Biochemist: Which surface of this Sel1 repeat protein does the nanobody cover?

Target: MRKNKNFEKHKLYWLAFDHLKKSAYSGNPEGQYDYAQQFDSISFLGVNNPLYNPKKCIYWYTKSATGGYAEAYNNLADFYERGEGIRQDLKMSYELYKRGAELGSIRAKSNLEIFEKDINQGKYRL

Starting nanobody: QVQLVESGGGPVEAGGSLRLSCAASGRQKPQRYMAWFRQAPGKEREFLSVLSLKDGSTSIADSVKGRFTMSRDPAKITVYLQMNGLKPEDTAVYYCAATPLLLPWLPLDEEDYSDWGQGTQVTVSS

The two are predicted to dock like this:
């Protein structure tokens, strides 16, 4: 049984969570990105993220992206593409992938290529 | 969502070397850590190495320290495991794993990881 190990990890996680929250509220774009990830749909300690909150993800990724953090553009674009926590907006998604790629996000560049293929194949209309 | 595909496994003589690759394909979420695990027949999955995609730092399990080295391609979402001085006890299925979570601990356990490849077989003959 991994009960005690998971308890210790949860305790450390919550201490670190408060640090991330302070970083995000101080206006640090990387801190805002890291804080947003705490609410994202990610497996955590062998279970789904109980803090999953797409509206919080969108809020903090938007702040992070506005501060110039390239990876935040990629994640924000994904929410607009899927229409998760916000109404689907493929034009916004496309522009956000492009901006992330321009700022050096390799993930945004890769996702932009897939997005353009989806447009060319008629899956998306802008 | 993200697919991890391992390659580079196969048969090798004792004392030989192999280089495993793990490439991410499909829609890209940012990954914070990528890791290598292995599972020998009848054994539990064993942690081998982790790489932080934020700063490129690595950590390696004591059981393979000095023989295995983890690295990444800075231009791609690809990590490598260089395995030298291979022994018959290294025979296993080798797995690549990834997590987008910023964790306050090094993610040394399989439940820390949300995305897994299907594995590549390494067979070391004496």
């Amino acid at each position: 049984m991994r009960k005690n190990k998971n308890f210790e990890k949860h305790k450390l996680y919550w201490l670190a969570f408060d640090h991330l929250k302070k970083s995000a509220y101080s206006g640090n774009p990387e801190g805002q990105y890291d804080y947003a990830q705490q609410f994202d749909s990610i497996s955590f300690l062998g279970v789904n993220n109980p803090l999953y909150n797409p509206k919080k993800c969108i809020y903090w990724y938007t702040k992070s992206a506005t501060g110039g953090y390239a990876e935040a553009y990629n994640n924000l674009a994904d929410f607009y593409e899927r229409g998760e926590g916000i109404r689907q907006d493929l034009k916004m998604s496309y522009e956000l992938y492009k901006r992330g790629a321009e700022l050096g996000s390799i993930r945004a560049k890769s996702n932009l290529e897939i997005f353009e293929k989806d447009i060319n194949q008629g899956k998306y209309r802008l | 969502q993200v697919q991890l595909v391992e390659s580079g496994g196969g048969p090798v003589e004792a004392g030989g070397s192999l280089r495993l690759s793990c490439a991410a394909s499909g829609r890209q979420k940012p990954q914070r850590y990528m890791a290598w695990f292995r599972q020998a027949p009848g054994k539990e999955r064993e942690f081998l190495s982790v790489l932080s995609l934020k700063d490129g730092s690595t950590s390696i399990a004591d059981s393979v320290k000095g023989r295995f080295t983890m690295s990444r391609d800075p231009a791609k979402i690809t990590v490598y495991l260089q395995m030298n001085g291979l022994k018959p006890e290294d025979t296993a299925v080798y797995y690549c794993a990834a997590t987008p979570l910023l964790l306050p601990w090094l993610p040394l356990d399989e439940e820390d990881y949300s995305d897994w490849g299907q594995g590549t077989q390494v067979t070391v003959s004496s």

Structural biologist: A mostly helical face and an adjoining loop. Numbering sequentially along each chain, the binder's CDR1 reaches from target Asp34 across to Glu81, while CDR3 covers the first helices and the loop bearing Ile42 and Phe44. The structures are in silico predictions, as is every verdict on binding.

Biochemist: The first round is Asp109Val, in CDR3. What happens?

Structural biologist: The modelled interface deteriorates. Asp109 forms salt bridges with target Lys5 and Lys9, which valine cannot do. The variant has no reliable pose, so that explanation is an inference.

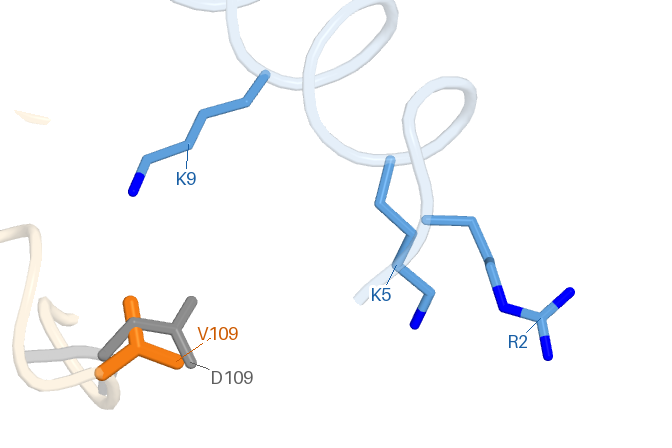
Asp109Val near target Lys5 and Lys9, with the old side chain gray, the new one orange and target residues blue. Only one of the repeated predictions is pictured each time, with dashes for its possible hydrogen bonds; the text goes by what most predictions agree on, which may be fewer bonds.

Biochemist: And Leu102Phe with Asp109Asn, both in CDR3?

Structural biologist: The pair is predicted to be neutral. Phe102 keeps target Leu20 and trades Asp34 for Ala16, while Asn109 only grazes Lys9. A polar residue may suffice at 109, unless phenylalanine is masking a loss.

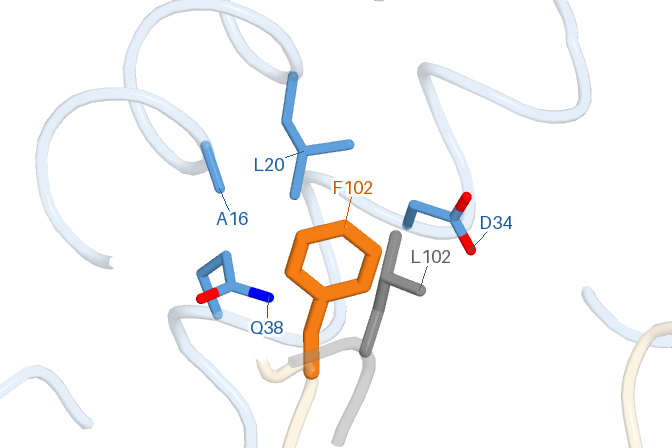
Leu102Phe with target Ala16, Leu20 and Asp34.

Biochemist: What about Leu103Val, next along the loop?

Structural biologist: The modelled interface improves, making this the current lead. A faint contact with target Phe44 gives way to one with Tyr13, and binder Pro104 loses Tyr13. These small shifts don't explain the gain.

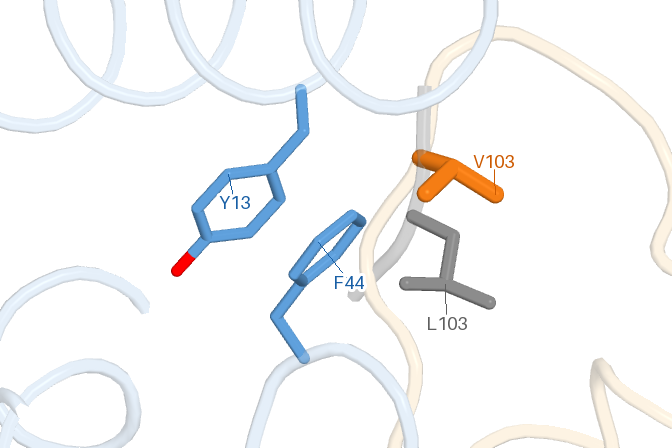
Leu103Val with target Tyr13 and Phe44.

Biochemist: Next, Arg32Leu in CDR1 with Ser114Gly in CDR3?

Structural biologist: Together they are predicted to be deleterious, and no dependable pose emerges. Arg32 has a salt bridge to target Asp34 and a hydrogen bond to Gln37, whereas Ser114 merely brushes Ile42. Losing arginine is the likelier cause, though the edits aren't separated.

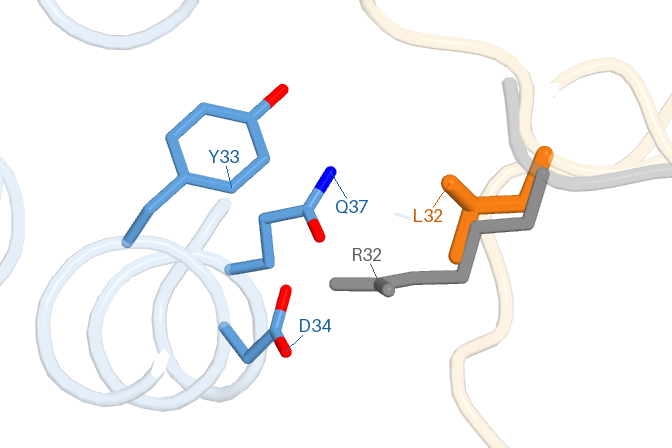
Arg32Leu with target Tyr33, Asp34 and Gln37.

Biochemist: How does Thr99Gln, early in CDR3, fare?

Structural biologist: The modelled interface improves greatly, and this becomes the current lead. Thr99 has no consistent partner; the longer glutamine just reaches target Ile42 and Ser43. CDR1 also rearranges, giving up some contacts while Pro30 gains target Glu71 and Arg107, and Arg32 gains a salt bridge to Glu30. The benefit may be largely indirect.

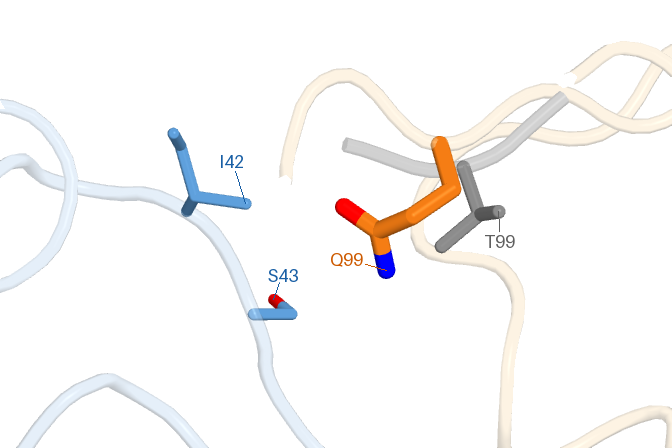
Thr99Gln beside target Ile42 and Ser43.

Biochemist: Then Pro30Leu in CDR1, with Val103Leu reversing the earlier edit?

Structural biologist: That is predicted to be beneficial, and both carry forward. Leu30 lies against target Tyr33 and Glu71, where proline meets Glu71 and Arg107. Leu103 rests more fully on Phe44 than valine does, and binder Arg32 adds a hydrogen bond to Tyr69. Either leucine could help by covering an aromatic ring.

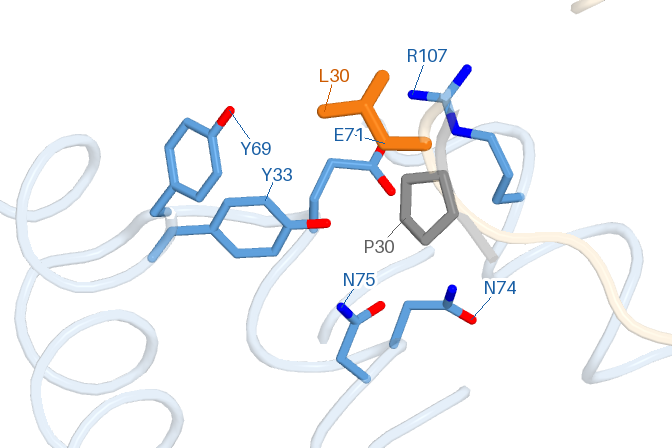
Pro30Leu among target Tyr33, Glu71 and Arg107.

Biochemist: What does Leu102Val do?

Structural biologist: The modelled interface holds steady, so the current lead stays. The shorter valine nearly loses target Asp34, and binder Pro100 drops its backbone hydrogen bond to Gln37, apparently at little cost.

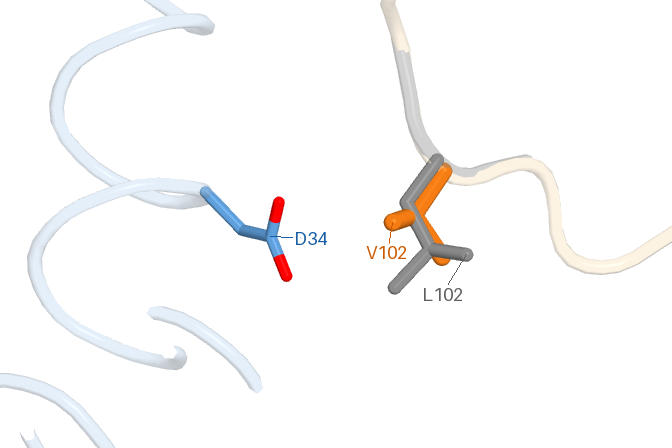
Leu102Val beside target Asp34.

Biochemist: And Lys29Gln in CDR1 with Ser114Arg?

Structural biologist: The modelled interface deteriorates sharply. Both lysine and glutamine only skim the target around Asn74 and Asn75. Arg114 meets Ile42 instead of serine's partner Ser43, and binder Arg27 loses Asn111. The contacts don't account for so large a drop.

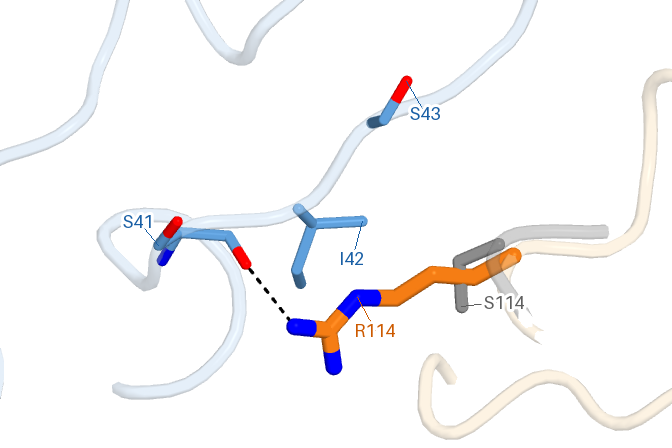
Ser114Arg near target Ile42 and Ser43.

Biochemist: What about Leu30Phe?

Structural biologist: It is predicted to be strongly deleterious. Phenylalanine leaves target Tyr33 and Glu71 for Gln37, Asp40 and Ile42, and binder Arg32 and Glu111 lose hydrogen bonds. The ring is probably too bulky for leucine's niche.

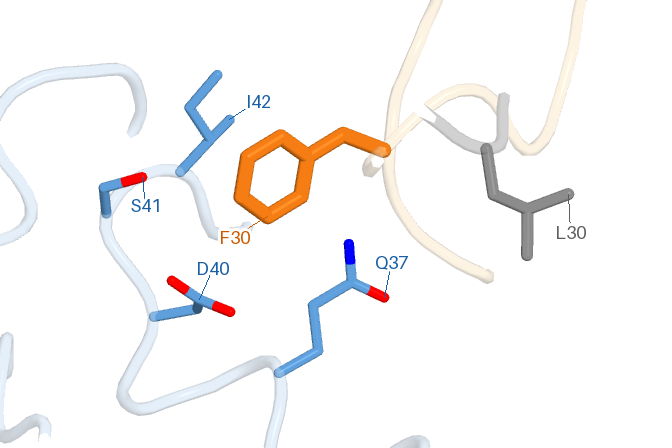
Leu30Phe near target Gln37, Asp40 and Ile42, with the old binder laid onto the new pose.

Biochemist: And Arg32Thr?

Structural biologist: The modelled interface deteriorates markedly. Arginine links target Glu30, Asp34 and Tyr69; short, uncharged threonine makes no lasting contact. Binder Lys54 picks up Asp34, but that seems a poor substitute.

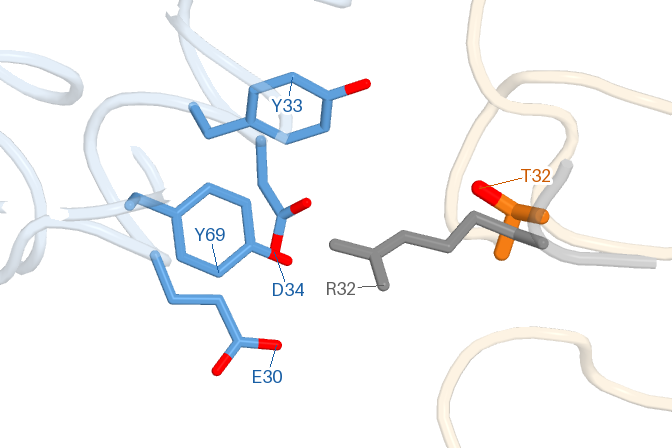
Arg32Thr with target Glu30, Asp34 and Tyr69.

Biochemist: How about Gln28Leu in CDR1 with Pro100Thr in CDR3?

Structural biologist: This pair is predicted to be deleterious. Leu28 preserves the backbone hydrogen bonds to target Asn74 and Asn111. Thr100 keeps Ile42 but lacks proline's backbone bond to Gln37, and binder Leu30 slips off Tyr33 and Glu71. Proline's rigidity may matter, though either edit could be responsible.

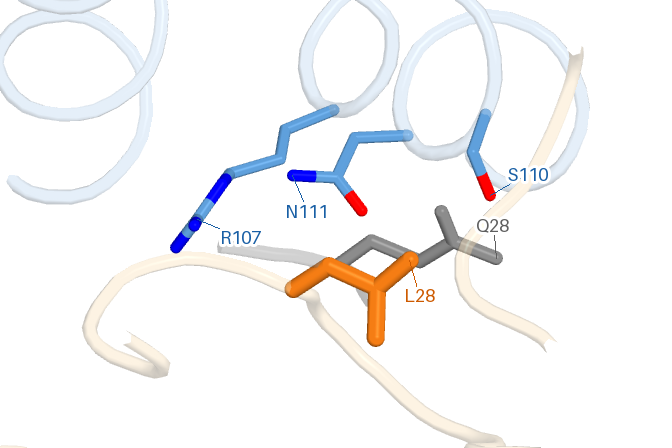
Gln28Leu with target Arg107, Ser110 and Asn111.

Biochemist: Next, Arg27Met in CDR1 with Leu101Val in CDR3?

Structural biologist: The modelled interface deteriorates substantially. Methionine touches target Asp78 and Asn111 but cannot replace arginine's salt bridges to Glu81 and Asp118. Valine retains Ile42 while losing Gln37 and Phe44. Both losses plausibly contribute.

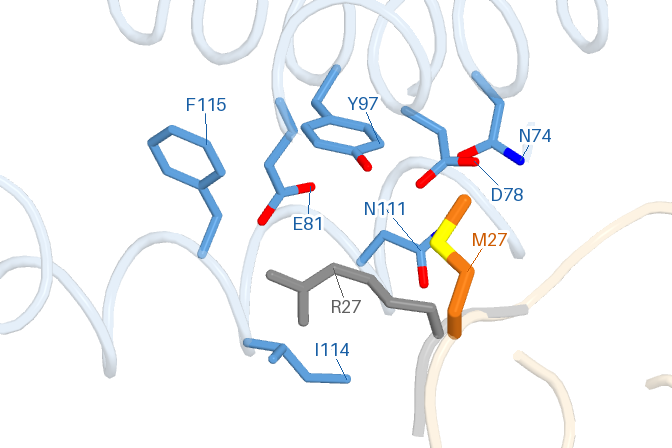
Arg27Met near target Asp78, Glu81 and Asn111.

Biochemist: What happens with Arg32Tyr?

Structural biologist: It is predicted to be highly deleterious. Tyrosine hydrogen-bonds to target Asp34, but both salt bridges and the Tyr69 bond disappear. Taken with threonine, this suggests the acidic patch needs positive charge as well as reach.

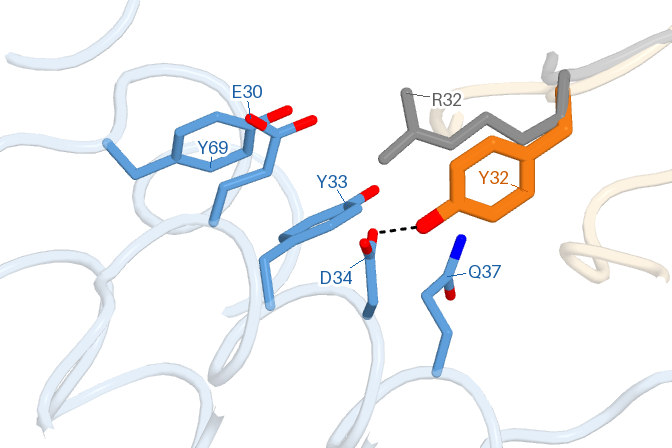
Arg32Tyr with target Glu30, Asp34 and Tyr69.

Biochemist: And Gly26Glu, at the start of CDR1?

Structural biologist: The predicted effect is neutral, so it isn't kept. Either residue only brushes target Asn111 and Ile114, as suits a position on the rim.

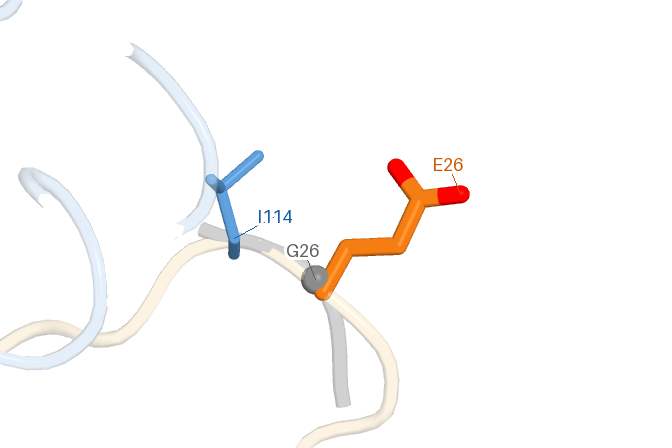
Gly26Glu beside target Ile114.

Biochemist: What about Leu101Tyr with Leu102Arg?

Structural biologist: The modelled interface deteriorates severely. Tyr101 keeps leucine's partners and adds hydrogen bonds to the backbone of target Gln37 and Ile42, and Arg102 adds a salt bridge to Asp34. However, binder Arg32 loses Tyr69 and Glu111 loses Leu45. The larger side chains may gain local bonds at the expense of overall fit.

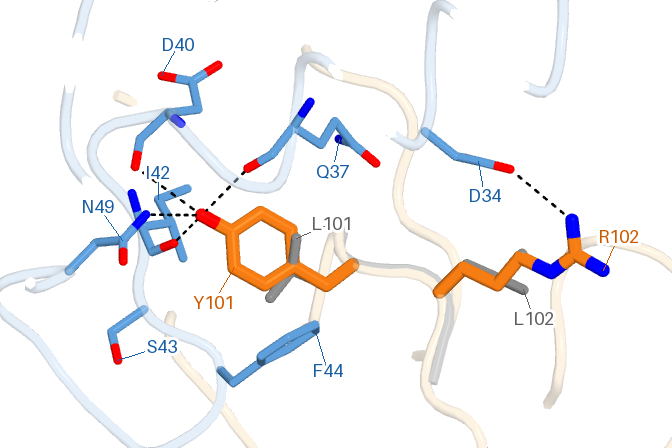
Leu101Tyr and Leu102Arg near target Asp34, Gln37, Ile42 and Phe44.

Biochemist: And Pro104Leu with Trp105Phe, further along CDR3?

Structural biologist: They are predicted to be beneficial and join the current lead. Leu104 keeps target Ala16 and exchanges Leu12 for Leu15. Phe105 gives up Tyr13 but retains Lys9, Leu12 and Phe44. Binder Arg27 gains a hydrogen bond to Tyr97, and Gln99 one to the Ser43 backbone. The pair may seat the loop better on this hydrophobic patch.

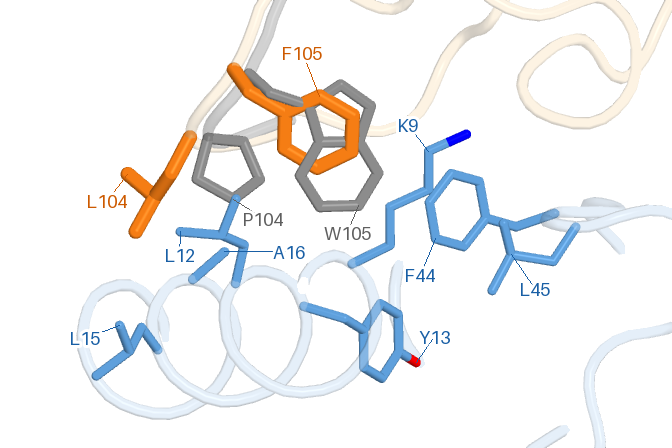
Pro104Leu and Trp105Phe with target Leu12, Leu15, Ala16 and Phe44.

Biochemist: What does Leu104Met do?

Structural biologist: The modelled interface is essentially unchanged, so leucine stays. Methionine, similarly hydrophobic, covers the same target Leu15 and Ala16, although binder Lys29 loses a salt bridge to Asp40.

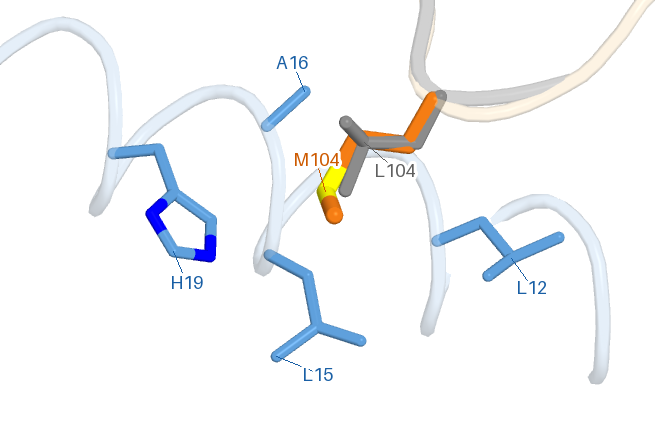
Leu104Met with target Leu15 and Ala16.

Biochemist: And Pro100Val with Ser114Tyr?

Structural biologist: The combination is predicted to be strongly deleterious. Val100 keeps target Ile42 without the Gln37 bond, and Tyr114 leaves Ser43, only grazing Phe44. The binder shifts, disturbing CDR1 contacts with Tyr33, Tyr97 and Asn111. Added bulk or lost rigidity could be the cause.

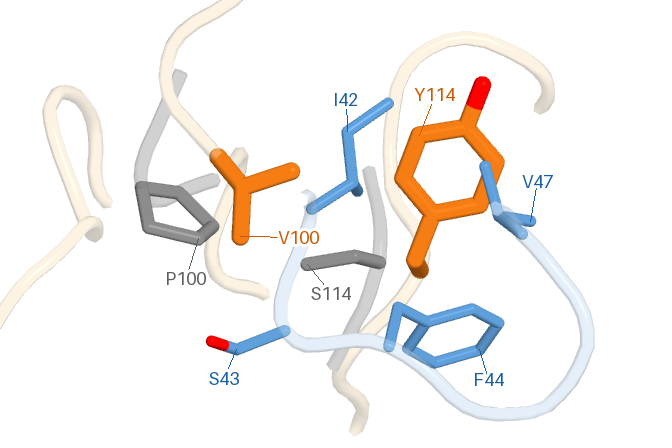
Pro100Val and Ser114Tyr near target Ile42, Ser43 and Phe44, with the old binder laid onto the new pose.

Biochemist: Which design comes out best overall?

Structural biologist: The one carrying Pro30Leu, Thr99Gln, Pro104Leu and Trp105Phe, with position 103 back at leucine. Its interface is confidently modelled, and its predicted binding is far better than the starting nanobody's.

Final nanobody: QVQLVESGGGPVEAGGSLRLSCAASGRQKLQRYMAWFRQAPGKEREFLSVLSLKDGSTSIADSVKGRFTMSRDPAKITVYLQMNGLKPEDTAVYYCAAQPLLLLFLPLDEEDYSDWGQGTQVTVSS

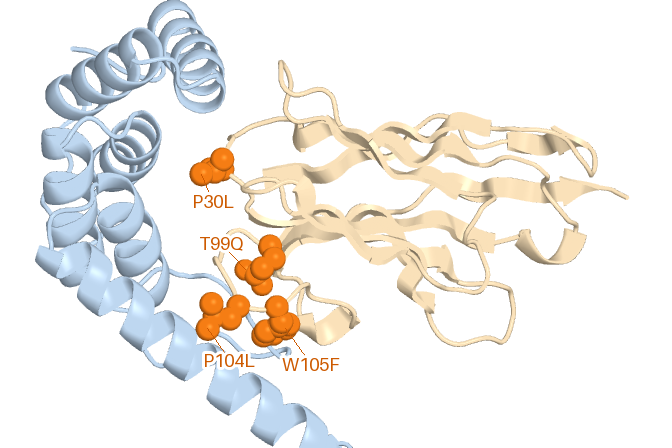
The whole final complex, with the target pale blue, the binder pale orange and side chains that differ from the start as orange spheres.

Biochemist: So what does this target want from a binder?

Structural biologist: The predictions favor charge matching around a hydrophobic center. Binder Arg32 against target Glu30 and Asp34 is the clearest case. Arg27 facing Glu81 and Asp109 facing Lys5 and Lys9 fit the pattern, though less conclusively.

They also favor leucine at binder position 30, beside target Tyr33, and glutamine at 99, reaching the Ser43 backbone. In CDR3, Pro100, Leu101, Leu103 and Phe105 cover the target's Ile42 and Phe44, with leucine or methionine at 104 against Leu15 and Ala16. Position 26 has some latitude, as does 102 among hydrophobic residues.

Avoid uncharged replacements at 32, phenylalanine at 30 and valine at 109. Replacing Pro100, enlarging Ser114 and enlarging 101 and 102 together also look unfavorable, though that evidence comes only from paired edits.